Minibinder design against an Agaricomycetes bis(5'-adenosyl)-triphosphatase

The binder covers a mixed surface on this Agaricomycetes bis(5'-adenosyl)-triphosphatase, where aromatic and charged side chains from helices lie beside an acidic strand residue and loops bearing prolines and basic residues. All structures and outcomes described here are computed, and none comes from a binding experiment.

Target sequence, which may be one domain of the enzyme: MGSLFFSTIDVSRQAFYRSTLSYAIVNLKPIVPGHVLVLPTRHVARLADLSEPELSSLMRAVQQVGSVIERVYEADGLTVACQDGRAAGQSVPHVHFHLLPRKAVGDRFAGKNNDKIYPALEKAEAEVAQPFKVDADEDRVARSMEDMEKEATWLKGFFE

Starting binder, 63 residues: SKFEGLDGPELLHIFRRILEKNDPELFEEVKKYVQENPEEFFSVIRRSFEDYIEAFEEQQAAQ

Backbone model:
């Protein structure tokens, strides 16, 4: 069983879904419950550089993982976001899709707070590969590897 | 307790039903259970419990 790398970072203990060309990981600093990443296995920096089989595999993974996390986290929808390129805010040069379960009620971004998720997502993207806390004013605290592995192990149970 | 043996997602479902039905008696029961048993759940599930608790309390205060 080979290690999985998000760029140069070993994320094998965070992984809960793996196909030949794609995988999914839980996040160090999720902004909502069920905030996960879906990535191609190959270290590819930009969407335009994905092969057709990689693109197909990646979007199938987004679909399948999205369906599971929406259901198990009791969500009413899903935000899917990809910042393709540094100018768009990509912080790690490895294609990754953020999947964010969205609720009509019952989370801090429900109802009138809907638009507050976008600044939070931009900050989360800036921190996606930086596990230590660099700002004492941060509302979110990085969770331990053990906690992430517990969630990943639990999520694995929902996939064939 | 009647919540013993339920996993995180099962308890999340109960919280969602509490919000939909506006059921304060069940809310107090499930709130007490999850607050007394924090180590049974990983962090994102605990955060979801906190979010549901806050949402219901805001709903009650807006009445």
């Amino acid at each position: 069983m080979g290690s999985l790398f998000f760029s140069t970072i070993d994320v094998s203990r965070q992984a809960f879904y793996r196909s030949t060309l794609s995988y999914a990981i839980v996040n160090l600093k999720p902004i909502v419950p069920g905030h996960v990443l879906v990535l191609p296995t190959r270290h590819v920096a930009r969407l335009a550089d994905l092969s057709e089989p990689e693109l197909s595999s990646l979007m199938r993974a987004v679909q399948q993982v999205g369906s599971v996390i929406e259901r198990v986290y009791e969500a009413d929808g899903l935000t899917v976001a990809c910042q393709d390129g540094r100018a768009a805010g990509q912080s790690v040069p490895h294609v990754h899709f953020h999947l964010l379960p969205r609720k009509a009620v019952g989370d801090r971004f429900a109802g009138k707070n809907n638009d507050k998720i976008y600044p939070a997502l931009e900050k989360a993207e800036a921190e996606v590969a930086q596990p230590f806390k660099v700002d004492a004013d941060e509302d979110r605290v990085a969770r331990s590897m053990e906690d992430m592995e517990k969630e990943a192990t639990w999520l694995k149970g929902f996939f064939e | 307790s009647k919540f013993e043996g339920l996993d995180g997602p099962e308890l999340l479902h109960i919280f969602r039903r509490i919000l939909e039905k506006n059921d304060p008696e069940l809310f107090e029961e499930v709130k007490k259970y999850v607050q007394e048993n924090p180590e049974e759940f990983f962090s994102v599930i605990r955060r979801s419990f906190e979010d549901y608790i806050e949402a219901f309390e805001e709903q009650q205060a807006a009445q």

At the start, the binder's helix 1 sets P9 against target W154, while its L12, H13 and R16 gather around target Y73, E74 and D76. Binder F42, in a loop, lies on target K150, E151 and W154. Helix 3 of the binder runs from target D147, past Y73, P30 and P33, to the loop spanning K103 to R108. A script chooses the mutations, and each design is made from and compared with the current lead, initially the starting binder. Mutations always refer to binder residues.

1. P9→Y/R16→Y/S48→V is predicted to weaken binding greatly. In the current lead, P9 rests on target W154, R16 forms salt bridges with target E74 and D76, and S48 in helix 3 touches target P33. The mutant cannot be placed reliably, so its contacts are unknown. Tyrosine at 16 removes a positive charge facing acidic residues, and the other mutations add bulk at existing contacts. Any of these could contribute.

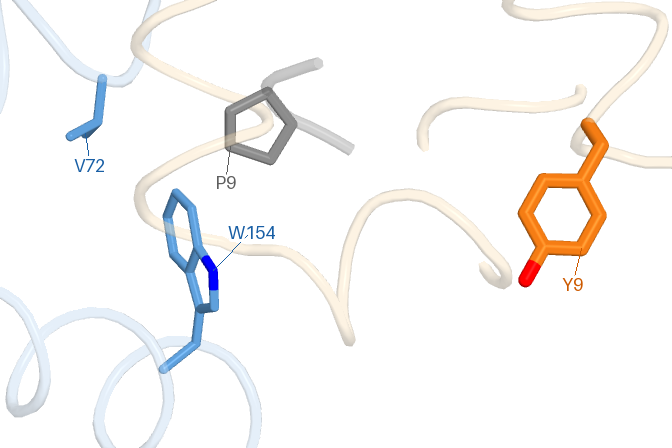
Binder P9→Y near target V72 and W154, overlaid on the earlier pose, with the old side chain gray, the new one orange and target residues blue. Dashes in these pictures mark polar contacts in a single prediction; the text goes by what most predictions agree on, which may be fewer bonds.

2. With S43→N/Y52→Q, predicted affinity falls sharply. S43 of the current lead hydrogen-bonds to target D147 through both side chain and backbone, while Y52, further along helix 3, hydrogen-bonds to target K103 and lies against K103 and G106. No dependable binding mode emerges for the mutant. Asparagine has a different reach from serine and glutamine lacks tyrosine's flat ring, so either end of the helix may have lost its fit.

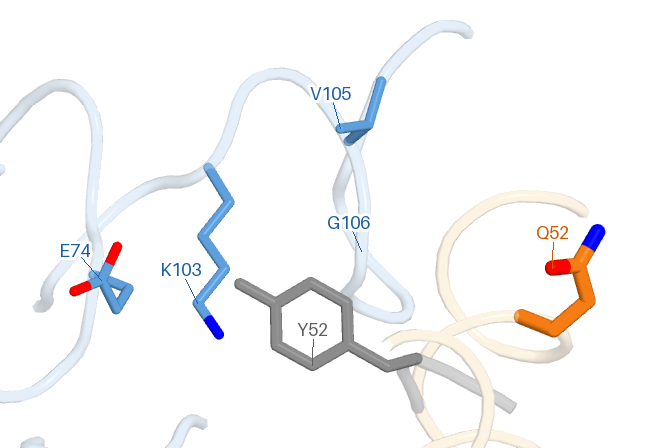
Binder Y52→Q overlaid on the earlier pose, with target E74, K103, V105 and G106.

3. F42→L/D51→T/Y52→F makes the modelled interaction much weaker, and the position of the binder becomes uncertain. Leucine offers less flat surface than F42 to target K150, E151 and W154. Threonine removes the charge of D51, which sits against target D107, and phenylalanine lacks the hydroxyl that Y52 can offer to target K103. The mutations look mild, but their separate costs cannot be read from this design.

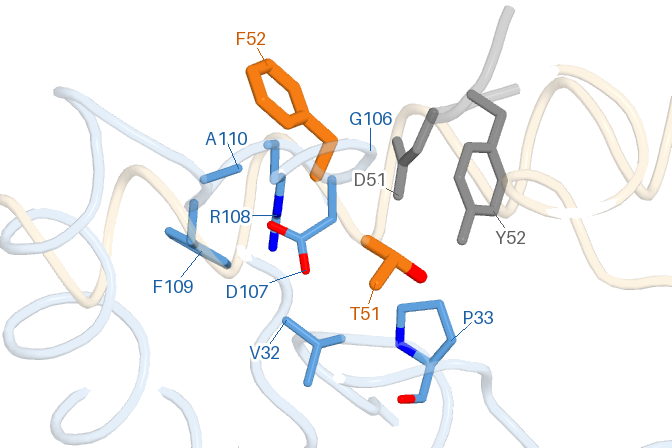
Binder Y52→F and D51→T overlaid on the earlier pose, with target residues including P33, G106, D107 and R108.

4. R16→L/D51→S is expected to hurt binding badly. Leucine cannot reproduce the salt bridges from R16 to target E74 and D76, or its hydrogen bond to the E74 backbone. Serine shortens and neutralizes the side chain beside target D107. The model finds no convincing arrangement for the complex. As in design 1, losing the positive charge at 16 is a plausible cause, though it is not tested alone.

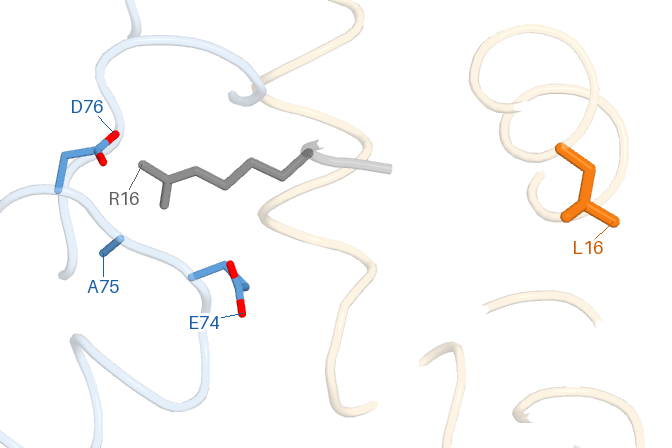
Binder R16→L overlaid on the earlier pose, with target E74, A75 and D76.

5. Predicted affinity falls with F41→A/I45→L. Loop residue F41 only grazes target K150, and I45 in helix 3 leans on target Y73. The mutant's placement is unreliable, and such modest contacts do little to explain the result. Removing a large ring may disturb the binder's own packing next to F42, but the change in branching at 45 cannot be excluded.

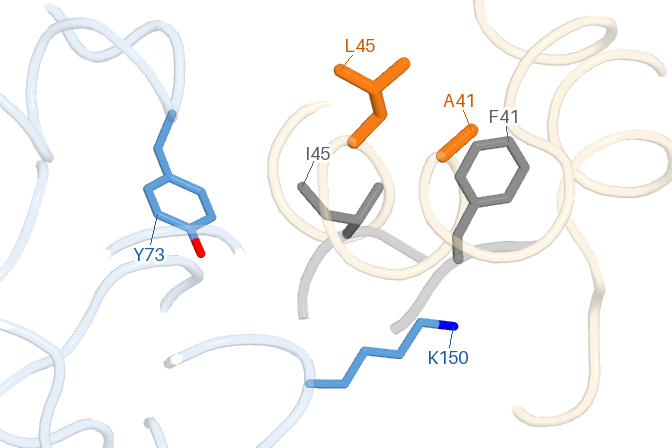
Binder I45→L and F41→A overlaid on the earlier pose, with target Y73 and K150.

6. L19→Y/I45→P leaves the modelled interaction far weaker, with no trustworthy pose. L19 in helix 1 just reaches target V105, and I45 contacts target Y73. Proline has no backbone NH and restricts backbone geometry, so it could distort the early part of helix 3, which carries S43 and V44. A bulky tyrosine near the target's loop is another possible cause.

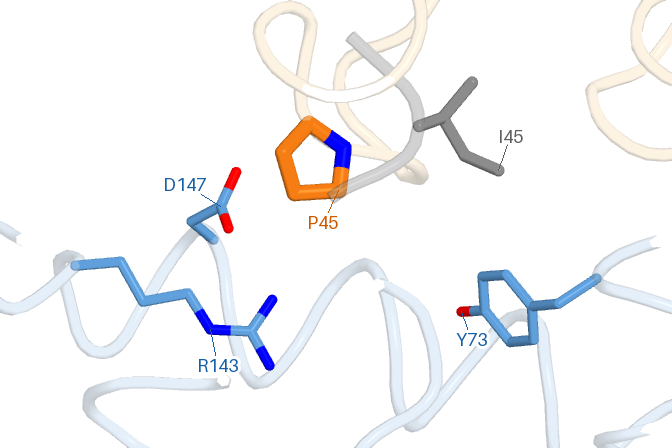
Binder I45→P overlaid on the earlier pose, with target Y73, R143 and D147.

7. For K2→R/S48→A/E50→Q, predicted affinity falls a long way. Neither K2, in a loop, nor E50, in helix 3, has a lasting contact with the target, and S48 rests on target P33. The model cannot settle on a position for the mutant. The known contacts do not account for so large a loss from such conservative mutations.

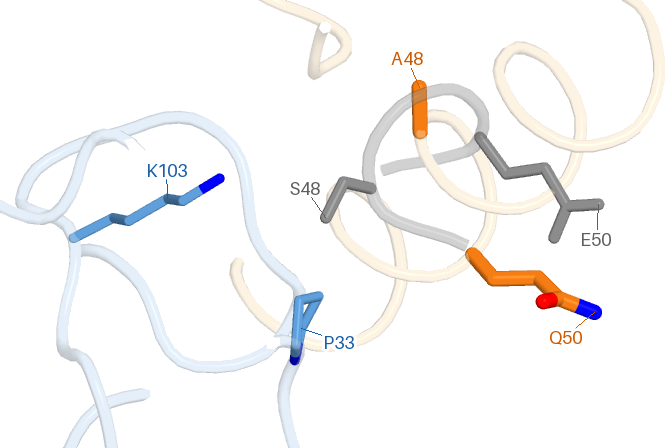
Binder S48→A and E50→Q overlaid on the earlier pose, with target P33 and K103.

8. H13→Y/F42→D is predicted to weaken binding severely. In the current lead, H13 of helix 1 touches and hydrogen-bonds to target E74, and F42 covers target K150, E151 and W154. The new contacts cannot be determined. Aspartate replaces a broad nonpolar ring with a small negative group near target E151, which is a likely liability, although tyrosine at 13 may add to it.

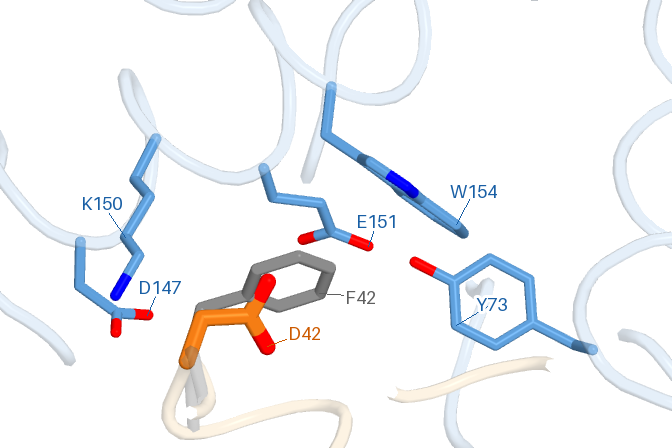
Binder F42→D overlaid on the earlier pose, with target Y73, D147, K150, E151 and W154.

9. The modelled interaction gets much weaker with D7→A/F42→R/S48→P, and the binder has no well-defined placement. Loop residue D7 has only a marginal contact with target W154. Arginine at 42 brings the opposite charge to that in design 8, but it too gives up the ring beside W154. Proline at 48, facing target P33, could also break helix 3, so the loss cannot be pinned on position 42.

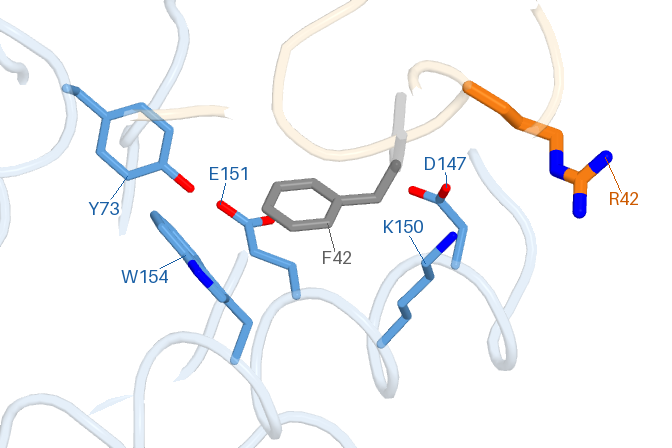
Binder F42→R overlaid on the earlier pose, with target Y73, D147, K150, E151 and W154.

10. With R16→K, predicted affinity rises. Lysine keeps the salt bridge to target D76 and the hydrogen bond to the backbone of target E74, but gives up the salt bridge to the E74 side chain. The contacts alone do not explain the gain. A compact positive group may fit this acidic site better than arginine's broad one, which would also be consistent with the poor showing of uncharged residues in designs 1 and 4. This design becomes the current lead.

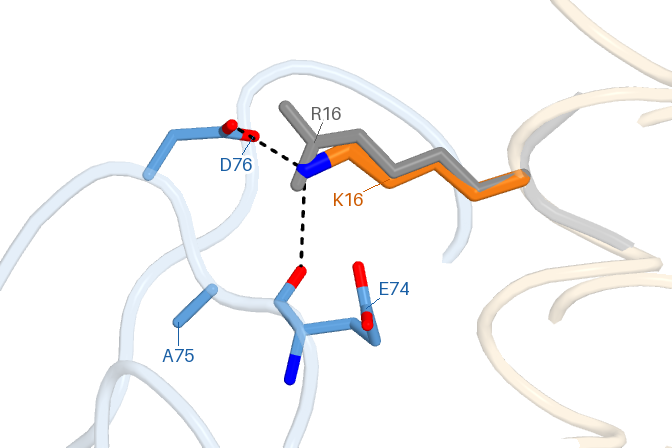
Binder R16→K with target E74, A75 and D76.

11. D51→R is expected to hurt binding greatly. D51 lies against target D107, and the mutant yields no credible pose. An arginine might seem a good partner for that aspartate, but target R108 is next door and the binder already carries R47 one helical turn away. Crowding of positive charges is a reasonable inference. Since neutral threonine and serine also appear in weakened designs, the negative charge itself may matter. The current lead keeps D51.

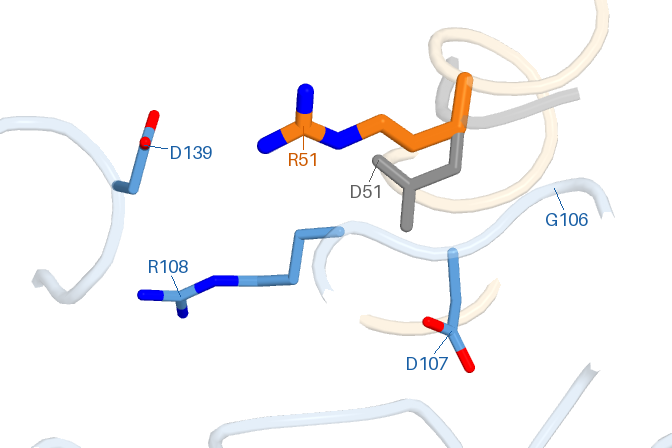
Binder D51→R with target G106, D107, R108 and D139.

12. L19→V/V44→T/R47→E is predicted to strengthen binding. V19 now sits against target V105, where leucine made only glancing contact. T44 keeps valine's packing with target P33, Y73 and E151, though not P30, and adds hydrogen bonds to Y73 and E151. E47 trades arginine's hydrogen bond to the target P30 backbone for a salt bridge with target R108, a residue that faced a like charge in the starting binder. Elsewhere, binder Y52 gains contact with V105, binder S48 loses a hydrogen bond to target K103, and binder D51 leaves target D107. Better polar and charge matching probably helps, but no mutation is isolated. All three pass into the current lead.

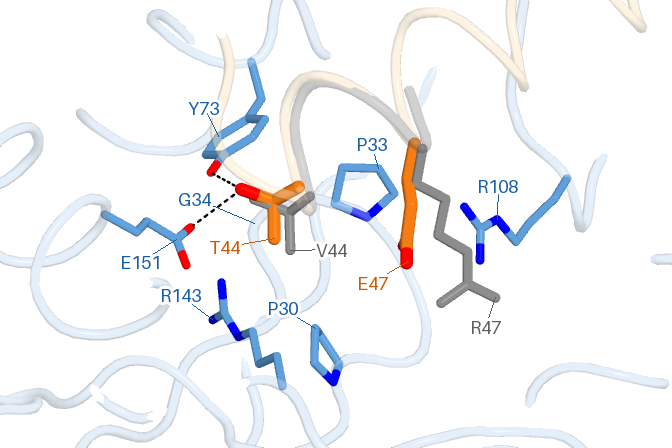
Binder V44→T and R47→E with target residues including P30, P33, Y73, R108 and E151.

13. The modelled interaction gets stronger with H13→S/I45→Q/S48→A. S13 still touches target E74 but lacks histidine's hydrogen bond. I45, which in the current lead lies on target W154, gives way to a glutamine that hardly reaches it. A48 preserves the contact with target P33, and binder T44 shifts from P33 to P30. These contacts offer no clear reason for the gain, though alanine favors helices and suits a nonpolar proline ring. S48→A also appears in design 7, so its effect evidently depends on, or is outweighed by, the accompanying residues. This design is now the current lead.

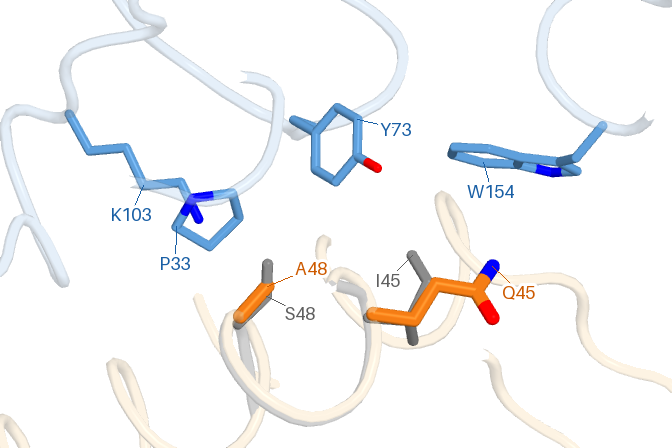
Binder S48→A and I45→Q with target P33, Y73, K103 and W154.

14. G8→A/I18→V is expected to help binding. Both positions are in helix 1. A8 brushes target W154, where glycine had no steady contact, while position 18 stays off the target and binder T44 loses its contact with target P30. So little changes at the interface that the benefit may come from within the binder, perhaps because alanine steadies the helix better than glycine. Both mutations are carried forward into the current lead.

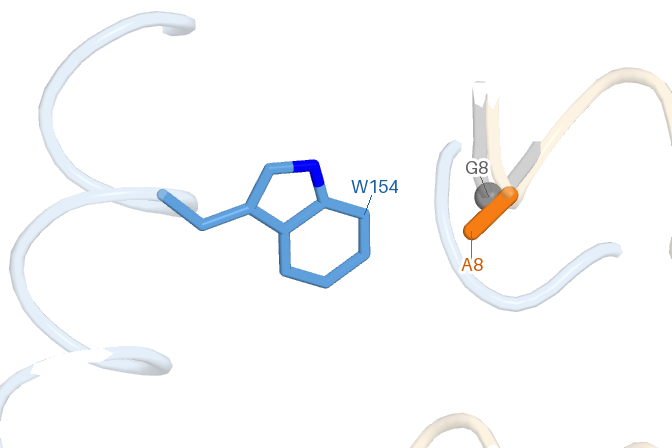
Binder G8→A with target W154.

15. S43→H/T44→M leaves predicted affinity about the same. H43 retains the backbone hydrogen bond to target D147 but loses serine's side-chain bonds to target R143 and D147. M44 gives up threonine's hydrogen bonds and its contact with target Y73, and instead lies across target P30, P33 and E151. Added nonpolar packing may offset the lost polar contacts. The current lead is unchanged.

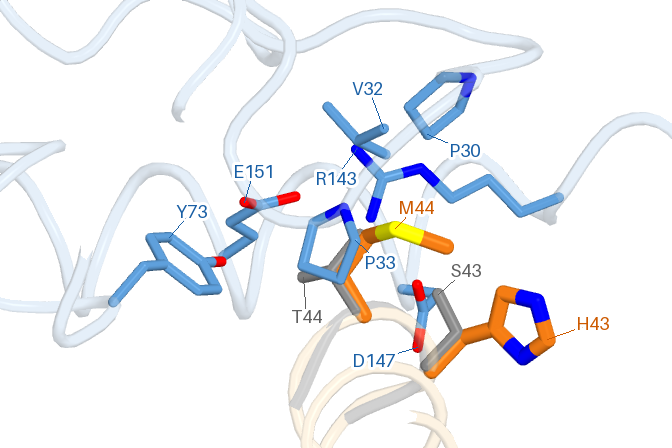
Binder T44→M and S43→H with target residues including P30, P33, Y73, R143, D147 and E151.

16. Predicted affinity falls with K16→R/Y52→Q/A55→T. R16 regains a salt bridge to target E74 and bonds to its backbone, and T55 in helix 3 makes firmer contact with target G106 than alanine does. Q52, however, only skims target K103, V105 and G106, which tyrosine covers well. Losing the ring probably contributes, as may undoing the favorable mutation of design 10. None of these mutations is kept.

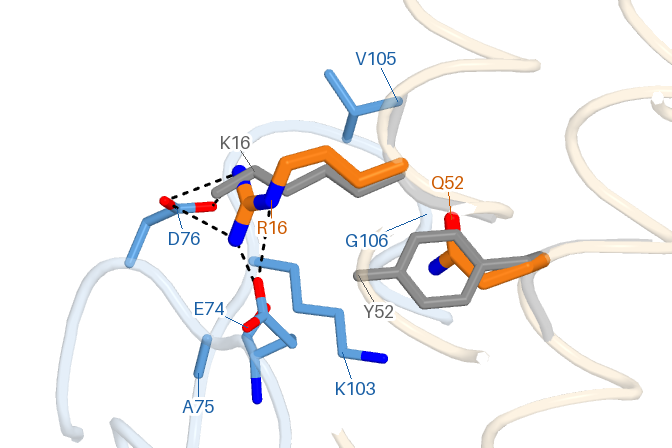
Binder Y52→Q and K16→R with target E74, A75, D76, K103, V105 and G106.

17. F42→S/S43→P/D51→I is predicted to weaken binding drastically, and the mutant cannot be positioned with confidence. Serine removes the ring lying on target K150, E151 and W154. Proline at 43 has neither a hydroxyl nor a backbone NH to offer target R143 and D147. Isoleucine cannot form the salt bridge that D51 makes with target R108 in the current lead. Any of these losses could be important.

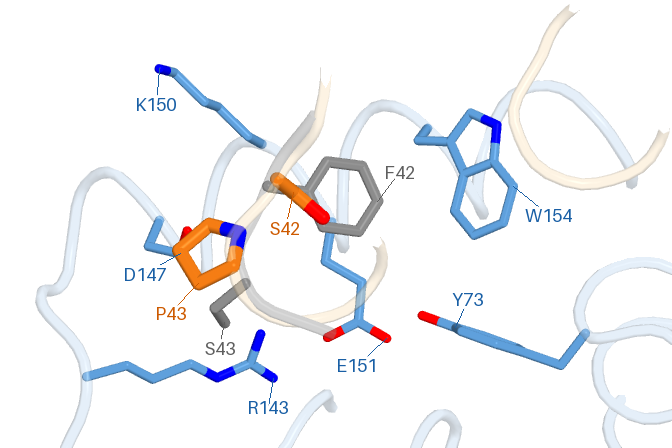
Binder F42→S and S43→P overlaid on the earlier pose, with target Y73, R143, D147, K150, E151 and W154.

18. With P9→S/S13→H/F42→S, the modelled interaction gets far weaker and the pose is again unresolved. P9 of the current lead nestles against target V72 and W154, and S13 only just meets target E74. Histidine at 13 was tolerated in earlier leads, so the likelier cause is that the serines at 9 and 42 strip nonpolar contact from around W154. The current lead stands.

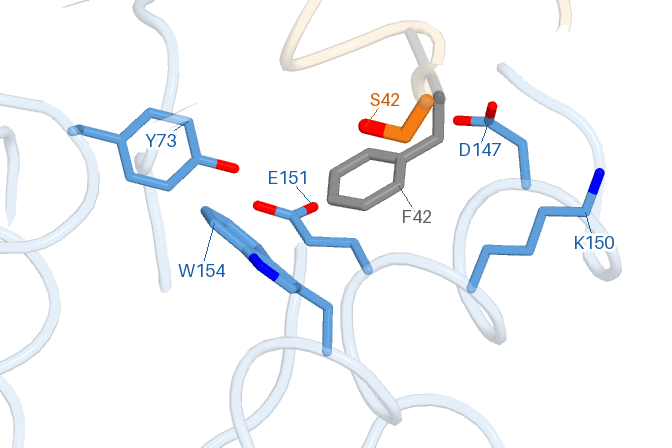
Binder F42→S overlaid on the earlier pose, with target Y73, D147, K150, E151 and W154.

The best design overall is design 14, which carries G8→A/H13→S/R16→K/I18→V/L19→V/V44→T/I45→Q/R47→E/S48→A. Its predicted binding is far stronger than that of the starting binder, and its interface is modelled with confidence.

Final sequence: SKFEGLDAPELLSIFKRVVEKNDPELFEEVKKYVQENPEEFFSTQREAFEDYIEAFEEQQAAQ

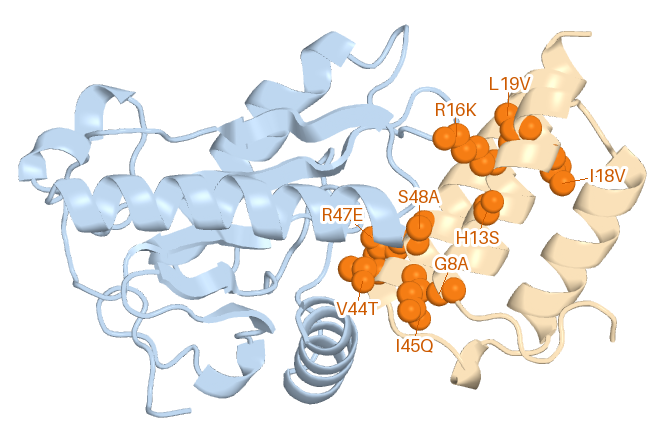
The whole final complex, with the target pale blue, the binder pale orange and side chains that differ from the start shown as orange spheres.

On this target, the predictions favor nonpolar cover around W154, supplied by binder P9 and F42, with binder L12 on target Y73. Every design that replaces F42 fares much worse, although each carries other mutations too. At target D76 they favor a positive residue at binder position 16, with lysine ahead of arginine in a direct comparison. Target R108 is best met by acidic residues, binder E47 and D51.

At the start of helix 3, the favored design uses small hydroxyl side chains: S43 for target R143 and D147, and T44 for target Y73 and E151. Histidine and methionine together do about as well there. Binder A48 suits target P33, binder V19 and E20 meet target V105, and the ring of binder Y52 covers target K103, V105 and G106. The predictions argue most directly against arginine at 51. With less certainty, since the mutations come in groups, they also argue against an uncharged residue at 16, replacing F42 or Y52, and putting proline into helix 3.